Side-chain swaps in an antibody Fv against a RimJ/RimL acetyltransferase

The target was a RimJ/RimL family protein N-acetyltransferase from Eubacteriales.

Target sequence: MLRLRPFKPCDAQCVAQWCKDKDVYNKWGGMLIGEFPLSADDINKVYFEKNGHCEEPDNFYPMVAFDESGVVGHFIMRYIHGDNRVLRFGWVIVDNTKRGKRIGQNMLSLGLKYAFEILGVAEVTIGVFENNIPARKCYTSIGFHESPNIPAHMSEVDGEQWNTLELIITKEEFEKE

Starting Fv, with each chain numbered sequentially: VH: QVQLVQSGAEVKKPGSSVKVSCKASGGTFILREVSWVRQAPGQGLEWMGWINMNTGITNYAQKFQGRVIITADESSNTAYMELNSLKSEDTAVYYCAKIFWIQKFKPGGEDFEVKVIWGQGTMVTVSS VL: DIVLTQTPLSLPVSLGDQASISCRSSQSPLNYYGYIPLHWYLQKPGQSPKLLIYKVSDRASGVPDRFSGSGSGTDFTLKISRVEAEDLGVYFCSQLGRLQMITFGAGTKLELK

Structure prediction before any mutation:
């Protein structure tokens, strides 16, 4: 049975392991944390010493998903600056040795339930690279769709320009499921 | 350097239609969404509508609802604006515009630089 | 819907003057993502508009520091500390609303006395 809990420093080793593939590292945004290949120390420094690069203090909530086999997924939450009614998911990654078990969908569904039912937010957003087809399929399968309010943006990744799509799901949309 | 290149000037009779194209060129940029804005001679800027080329979702200004059709061809990186039932008041320069959001320093996009690229404009003259 | 009211509609100046242009919105344009998508454009005769200021106060790339934007709530201002000949033209404020709707002010023509 899949559960969520706060990320602990010992969990960084799992994330570093999942990011050993350069393509996974790039699509996860690992260049914003450290050089490839990432270490657990690189991740923990950003998360716990640099507040996950969040400008606002106490606005970085890293989470893990775990089951009987151990830690199987990770994502973060933060509120959008100036609006505590909008929560953003980010840095989503799962154990790639567990493909076909819908860990990403199930993890983020638990995250949405927590966001809407416990935190009481009105909207949840998530960014995804346009070329990250598996992640896009995962997010759309649980109700995310392109935001009407936040357009796509550009980033440079390994000398290429990649578009990041901005996806959203509202509380009303979630409750209709 | 990304540019938006529009189709050439057109002279139309009242009651006809016009279709203006807007093609993104320069580099590997893919035009994902675009707005259309017009400007009658000596007048201000007037937003007409917008399209998301990935989803096909459009939004039109109420003034143009029922007369404007904005479409796109993702394979050619081109957007189109068609205005039907033309009147002399539709004489204007028609622009396409794209707002770019460029992430500066952090994942998740709170700290963006904004750039805007306008097409060169397409003069549409409606006269009998 | 938000309405933007620009004043003045015409601003005659001498070169070297300070100029100030006002944009008032009918309600706060602050969005759920924590910023105010209020932008300023300059349009010179025969040209497309060009972005000067975005998000109230941020200068676009290549825009001289004699241009500054400010404001909060519903009142926003563009200032030019020393007008140069290349600054003449029409200034528009704009805001980006829901469903990517763009609202424009009526424009302010900055012209020589």
């Amino acid at each position: 049975m899949l559960r969520l809990r706060p990320f602990k420093p010992c969990d960084a080793q799992c994330v570093a392991q999942w990011c050993k593939d350069k393509d996974v590292y790039n699509k996860w945004g690992g260049m914003l944390i450290g050089e490839f290949p990432l270490s657990a120390d690189d991740i923990n420094k950003v998360y716990f010493e640099k507040n996950g690069h969040c400008e606002e203090p106490d606005n970085f909530y890293p989470m893990v998903a775990f089951d009987e086999s151990g830690v199987v997924g990770h994502f973060i939450m933060r509120y959008i600056h100036g609006d505590n009614r909008v929560l953003r998911f980010g840095w989503v990654i799962v154990d790639n040795t567990k493909r076909g078990k819908r860990i990403g969908q199930n993890m983020l569904s638990l995250g949405l339930k927590y966001a809407f039912e416990i935190l009481g937010v009105a909207e949840v957003t998530i960014g995804v690279f346009e070329n990250n087809i598996p992640a896009r399929k995962c997010y759309t399968s649980i109700g995310f769709h392109e935001s009407p309010n936040i357009p796509a943006h550009m980033s440079e990744v390994d000398g290429e320009q990649w578009n990041t799509l901005e996806l959203i799901i509202t509380k009303e949309e979630f409750e209709k499921e | 350097q990304v540019q938006l290149v529009q189709s050439g000037a057109e002279v139309k009779k009242p009651g006809s239609s016009v279709k203006v194209s807007c093609k993104a060129s320069g580099g590997t940029f893919i035009l994902r969404e675009v707005s259309w804005v017009r400007q009658a001679p000596g007048q201000g800027l007037e937003w007409m509508g917008w399209i998301n080329m990935n989803t096909g979702i459009t939004n039109y200004a109420q003034k143009f609802q029922g007369r404007v059709i904005i479409t796109a061809d993702e394979s050619s990186n081109t957007a189109y604006m068609e205005l039907n039932s033309l009147k002399s008041e539709d004489t204007a320069v028609y622009y396409c515009a794209k707002i770019f959001w460029i992430q500066k320093f952090k994942p998740g996009g709170e700290d963006f630089e904004v750039k805007v690229i306008w097409g060169q404009g397409t003069m549409v003259t409606v006269s009998s | 819907d938000i309405v933007l009211t620009q004043t003045p509609l015409s601003l005659p100046v001498s070169l070297g003057d300070q100029a100030s242009i006002s944009c008032r919105s009918s309600q706060s344009p602050l969005n759920y993502y924590g910023y105010i998508p209020l932008h300023w454009y300059l349009q010179k005769p025969g040209q497309s508009p060009k972005l000067l200021i975005y998000k109230v106060s941020d200068r676009a790339s290549g825009v001289p520091d004699r241009f500054s934007g400010s404001g909060s709530g519903t009142d926003f201002t563009l200032k030019i500390s020393r007008v140069e000949a290349e600054d003449l033209g029409v200034y528009f404020c704009s805001q980006l609303g829901r469903l990517q709707m763009i609202t424009f002010g009526a424009g302010t023509k900055l012209e020589l006395k």

All structures and changes in binding described here were computed, and none was measured.

The first candidate carried heavy-chain N52E, and the modelled interaction became much weaker. In CDR-H2 of the starting design, N52 donated a hydrogen bond to target E146. Glutamate cannot normally donate that bond and would bring negative charge up to another carboxylate. Repulsion was a likely cause, though the complex could not be placed reliably enough to show it.

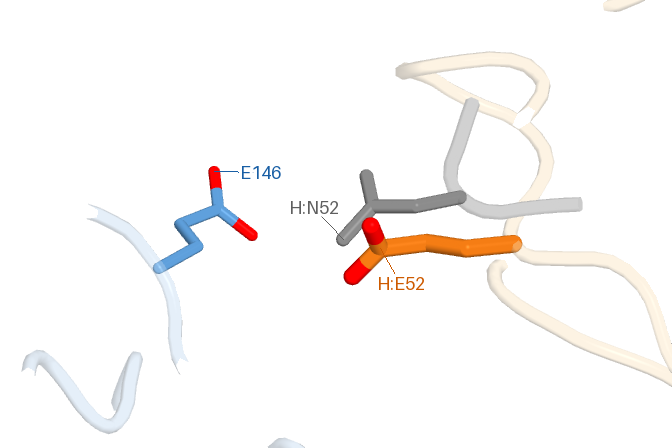
Heavy-chain N52E near target E146, with the old side chain gray, the new one orange and the target's residues blue. Each close-up shows one of several predicted models, with close polar atoms joined by dashes; only those that persist from model to model count as bonds in the text.

Heavy-chain N52S also weakened the modelled interaction, though less severely. Serine is uncharged and can donate a hydrogen bond, but it kept no consistent contact with the target. It was probably too short to reach E146 as asparagine had.

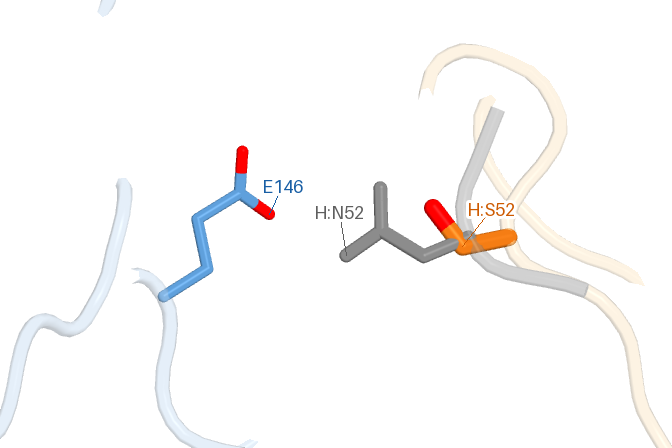
Heavy-chain N52S with target E146.

Pairing heavy-chain W101S with I102N in CDR-H3 left the modelled interaction far weaker. W101 had rested against target P151 and H153 and formed a main-chain hydrogen bond with M154, which I102 only grazed. The candidate gave no dependable binding geometry. Loss of the broad indole surface was the likelier culprit, but the swaps were not tested apart.

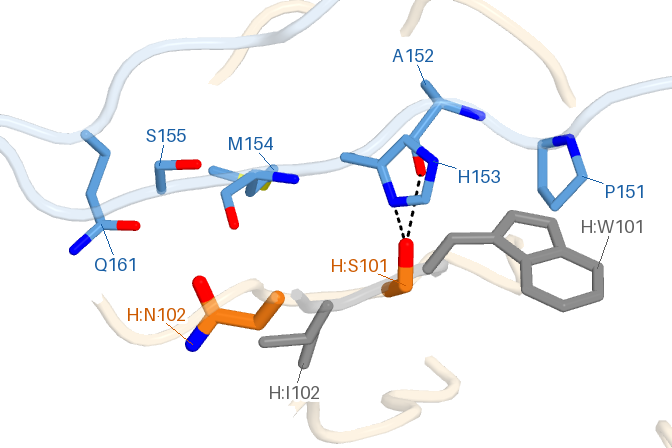
Heavy-chain W101S and I102N with target P151 through S155 and Q161.

With heavy-chain R32S, the modelled interaction weakened sharply. This CDR-H1 arginine had lain against target E130 and formed salt bridges with both E130 and E146. Serine has neither the reach nor the charge to serve that acidic patch, which may explain why the prediction no longer settled on an arrangement.

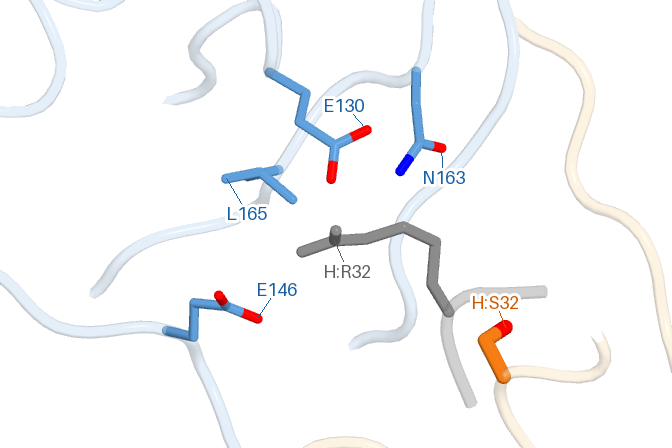
Heavy-chain R32S with target E130, E146, N163 and L165.

Nearby, heavy-chain I30W left the modelled interaction essentially unchanged. Neither isoleucine nor tryptophan engaged the target consistently, so the larger ring apparently had nothing to cover. Heavy-chain I102 settled against target M154 without evident benefit, and the starting design remained the current lead.

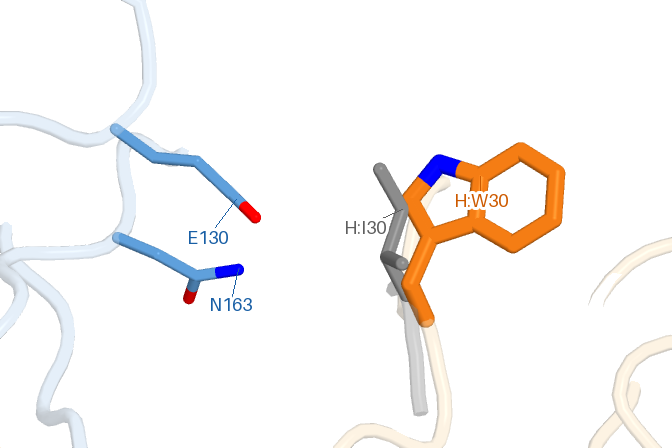
Heavy-chain I30W with target E130 and N163.

Light-chain N31L, in CDR-L1, made the modelled interaction stronger and became the current lead. Asparagine had made no lasting contact, and leucine only brushed target I150. The larger changes were next door. Light-chain Y32 left target V86, lay against P151 and hydrogen-bonded to the N149 backbone, while light-chain Y33 gained a hydrogen bond to the P151 backbone. The leucine seemed to act indirectly, by changing how its loop met the target.

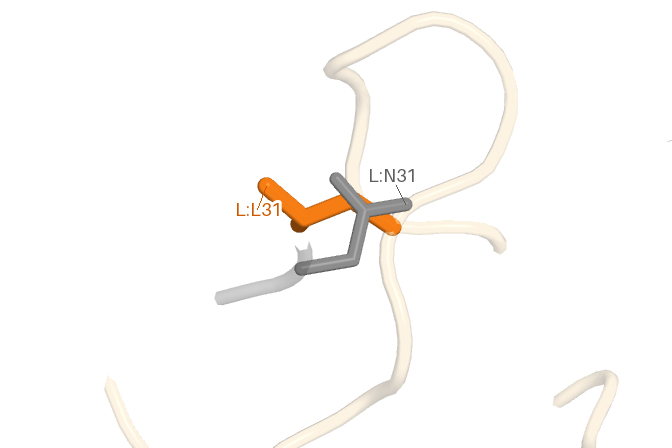
Light-chain N31L, with no target residue near enough to be drawn.

The next candidate combined heavy-chain F29L with light-chain R98I, and its modelled interaction was weaker than the current lead's. F29 had been in contact with target M154, which the smaller leucine no longer reliably reached. In CDR-L3, isoleucine touched target N149 as R98 had. That pointed toward the lost phenyl ring, although removing the arginine's charge could also have contributed.

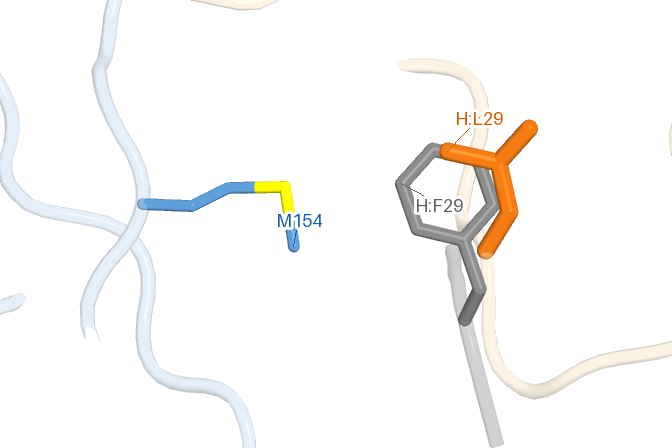
Heavy-chain F29L with target M154.

A weaker modelled interaction also followed light-chain Y33R. The tyrosine had touched target I150, P151, H153 and E166, with hydrogen bonds to H81 and the P151 backbone. Arginine kept I150 and E166 and formed a salt bridge with the latter, but gave up the rest and sat close to the similarly charged target R88. Light-chain Y32 also lost its bond to N149. The new ion pair apparently could not pay for those losses and the nearby positive charge.

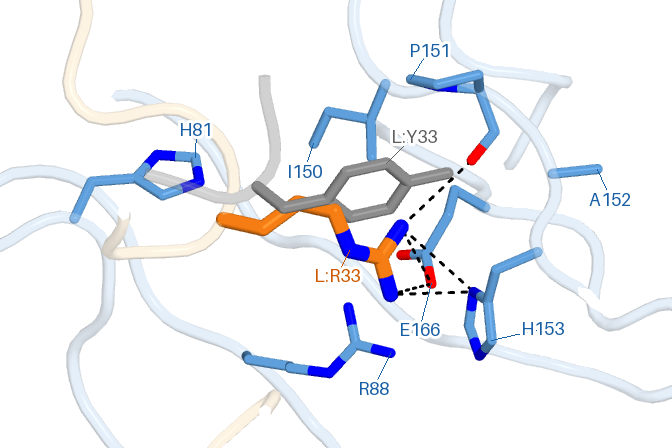
Light-chain Y33R with target H81, R88, I150 through H153 and E166.

Trimming the same loop with light-chain L30A weakened the modelled interaction too. Leucine had leaned on target N149, whereas alanine held no contact and the binder shifted. Light-chain Y32 lost its hold on N149, I150 and P151, while heavy-chain E110 met target H81 and light-chain Y33 met target I80. L30 probably helped keep CDR-L1 seated.

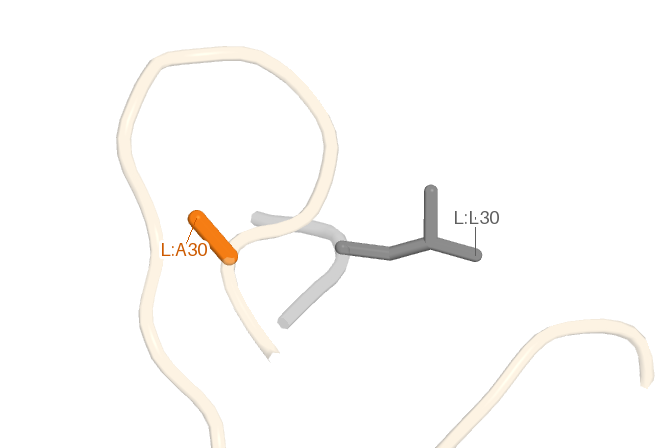
Light-chain L30A, with the old binder laid onto the new pose and no target residue near enough to be drawn.

The modelled interaction grew stronger with light-chain Y32I, which was carried into the current lead. Isoleucine retained the tyrosine's contact with target P151 but gave up I150 and the hydrogen bond to the N149 backbone. Elsewhere in the light chain, Y33 gained a hydrogen bond to target H153 and Q100 gained one to the P148 backbone, although L99 came away from P148 and Q100 from P151. A compact nonpolar group may have suited the proline while letting its neighbours settle better.

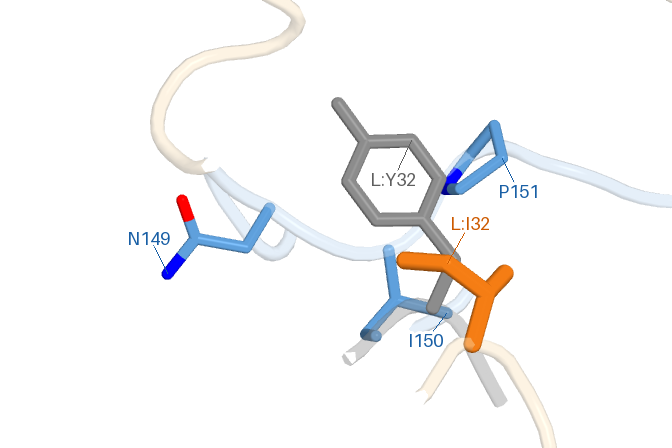
Light-chain Y32I with target N149, I150 and P151.

At that same position, light-chain I32N made the modelled interaction weaker. Asparagine touched target I150 instead of P151, and light-chain L99 returned to P148. Since asparagine is also smaller than tyrosine, reduced size alone was unlikely to explain isoleucine's advantage. Nonpolar contact with the proline seemed to matter as well.

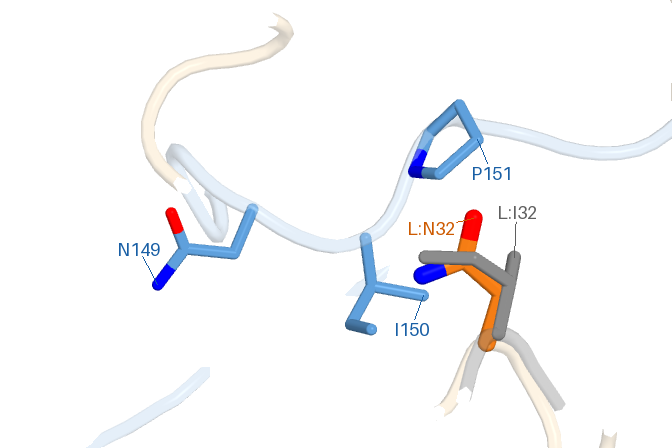
Light-chain I32N with target N149, I150 and P151.

Heavy-chain I30F made no appreciable difference to the modelled interaction and was not kept. Like isoleucine and tryptophan before it, phenylalanine found no stable partner on the target. Light-chain L99 again met target P148, to no clear advantage.

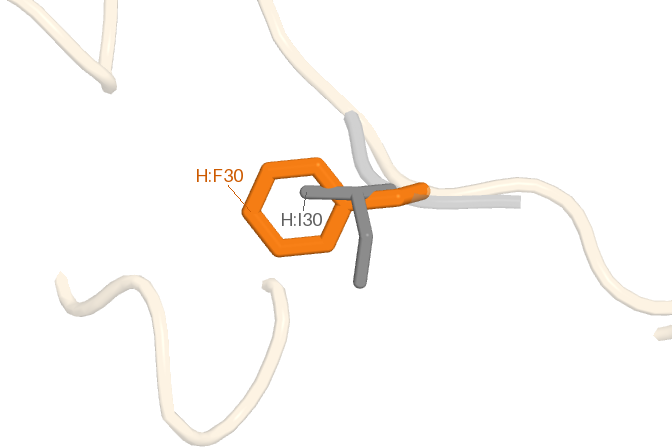
Heavy-chain I30F, with no target residue near enough to be drawn.

Back in CDR-L1, light-chain G34D gave a weaker modelled interaction. Glycine had only skimmed target H81, and aspartate made fuller contact with it. However, light-chain Y33 lost its hydrogen bond to the target P151 backbone and both its packing and its side-chain bond with H153, turning to I80, R88 and E166. Glycine's flexibility or lack of bulk may have been what allowed the tyrosine its more favorable position.

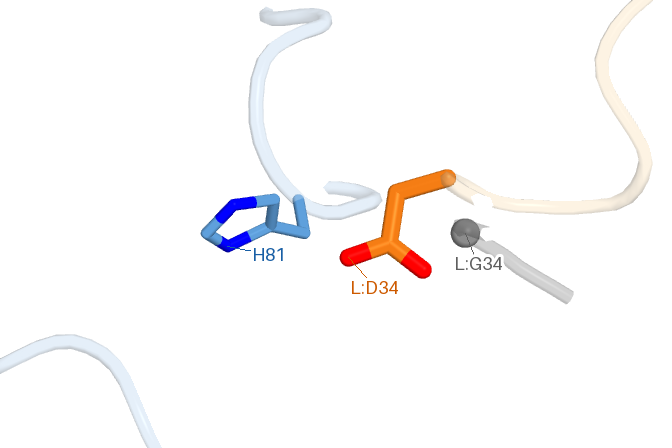
Light-chain G34D with target H81.

Heavy-chain Q103M together with light-chain Q100R strengthened the modelled interaction, and both entered the current lead. In CDR-H3, methionine preserved the glutamine's contact with target H153 and main-chain hydrogen bond with M154, and added packing against S155. In CDR-L3, arginine kept the bond to the target P148 backbone, dropped the one to N149 and lay against P151. Light-chain L99 also regained P148. Both long, flexible side chains plausibly covered more surface, but neither could be credited alone.

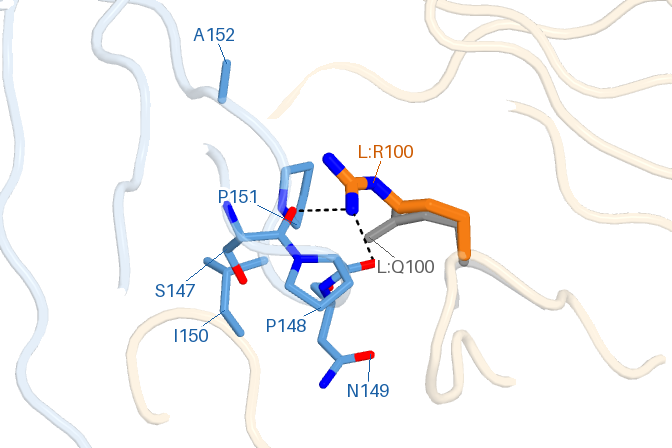
Light-chain Q100R with target S147 through A152.

When heavy-chain N52L was combined with light-chain Y33L, the modelled interaction weakened. Leucine at heavy-chain 52 lost the hydrogen bond to target E146. Leucine at light-chain 33 still touched target I150, H153 and E166, but lacked the tyrosine's hydrogen bonds to P151 and H153. Heavy-chain R32 traded packing against E130 for A152, and light-chain R98 and L99 came off N149 and P148. Nonpolar bulk seemed a poor substitute for the hydrogen bonds, though the cost could not be divided between the swaps.

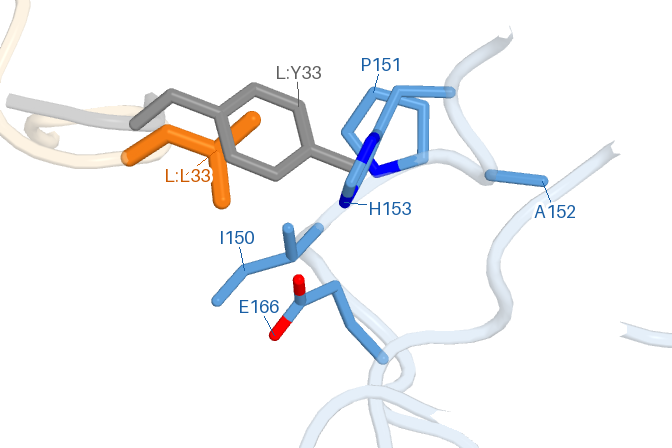
Light-chain Y33L with target I150 through H153 and E166.

With heavy-chain N54T, the modelled interaction stayed about level. N54 had hydrogen-bonded to target E146 in the starting design, but in the current lead it only grazed E130, so there was probably little to lose. Threonine made no persistent contact, light-chain L99 slipped off target P148, and the swap was not retained.

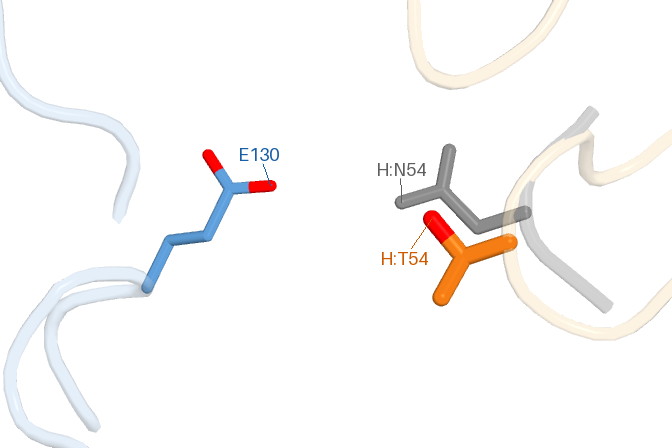
Heavy-chain N54T with target E130.

The best design overall therefore carried light-chain N31L, Y32I and Q100R with heavy-chain Q103M. Its modelled interaction was much stronger than that of the starting Fv, and its interface was predicted with confidence.

Final sequence: VH: QVQLVQSGAEVKKPGSSVKVSCKASGGTFILREVSWVRQAPGQGLEWMGWINMNTGITNYAQKFQGRVIITADESSNTAYMELNSLKSEDTAVYYCAKIFWIMKFKPGGEDFEVKVIWGQGTMVTVSS VL: DIVLTQTPLSLPVSLGDQASISCRSSQSPLLIYGYIPLHWYLQKPGQSPKLLIYKVSDRASGVPDRFSGSGSGTDFTLKISRVEAEDLGVYFCSQLGRLRMITFGAGTKLELK

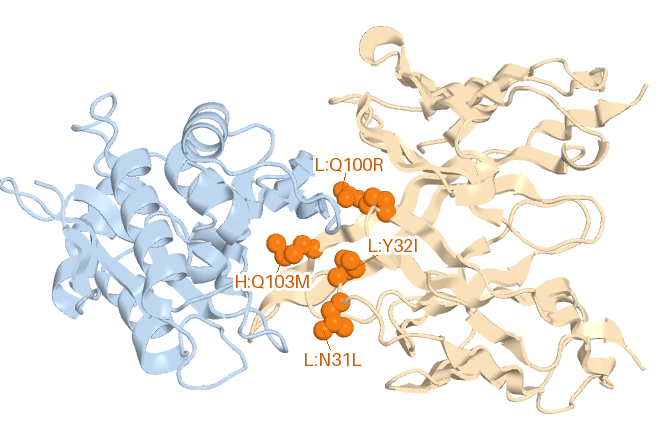
The final complex, with the target pale blue, the binder pale orange and the side chains that differ from the start shown as orange spheres.

For this target, the predictions favor a binder that meets the acidic E130 and E146 while covering the stretch from P148 to S155. The acidic patch calls for a long, positive side chain at heavy-chain 32 and a hydrogen-bond donor with asparagine's reach at heavy-chain 52. Along target P151 to S155, the favored arrangement has heavy-chain W101 and M103 supplying packing and main-chain hydrogen bonds, flanked by the rings of heavy-chain F100 and F112. The evidence for W101 and M103 came from paired swaps, and the flanking rings were never varied.

In the light chain, the predictions favor leucines at 30 and 31, a compact nonpolar residue at 32 against target P151, a tyrosine at 33 that can both pack and hydrogen-bond, and glycine at 34. Light-chain R98, L99 and R100 complete the cover of target P148, N149 and P151, though none was tested alone. They argue against an acid facing target E146, a positive charge beside target R88, asparagine at light-chain 32, and trimming heavy-chain R32 or light-chain L30. Aromatic rings at heavy-chain 30 and threonine at heavy-chain 54 offered no predicted gain.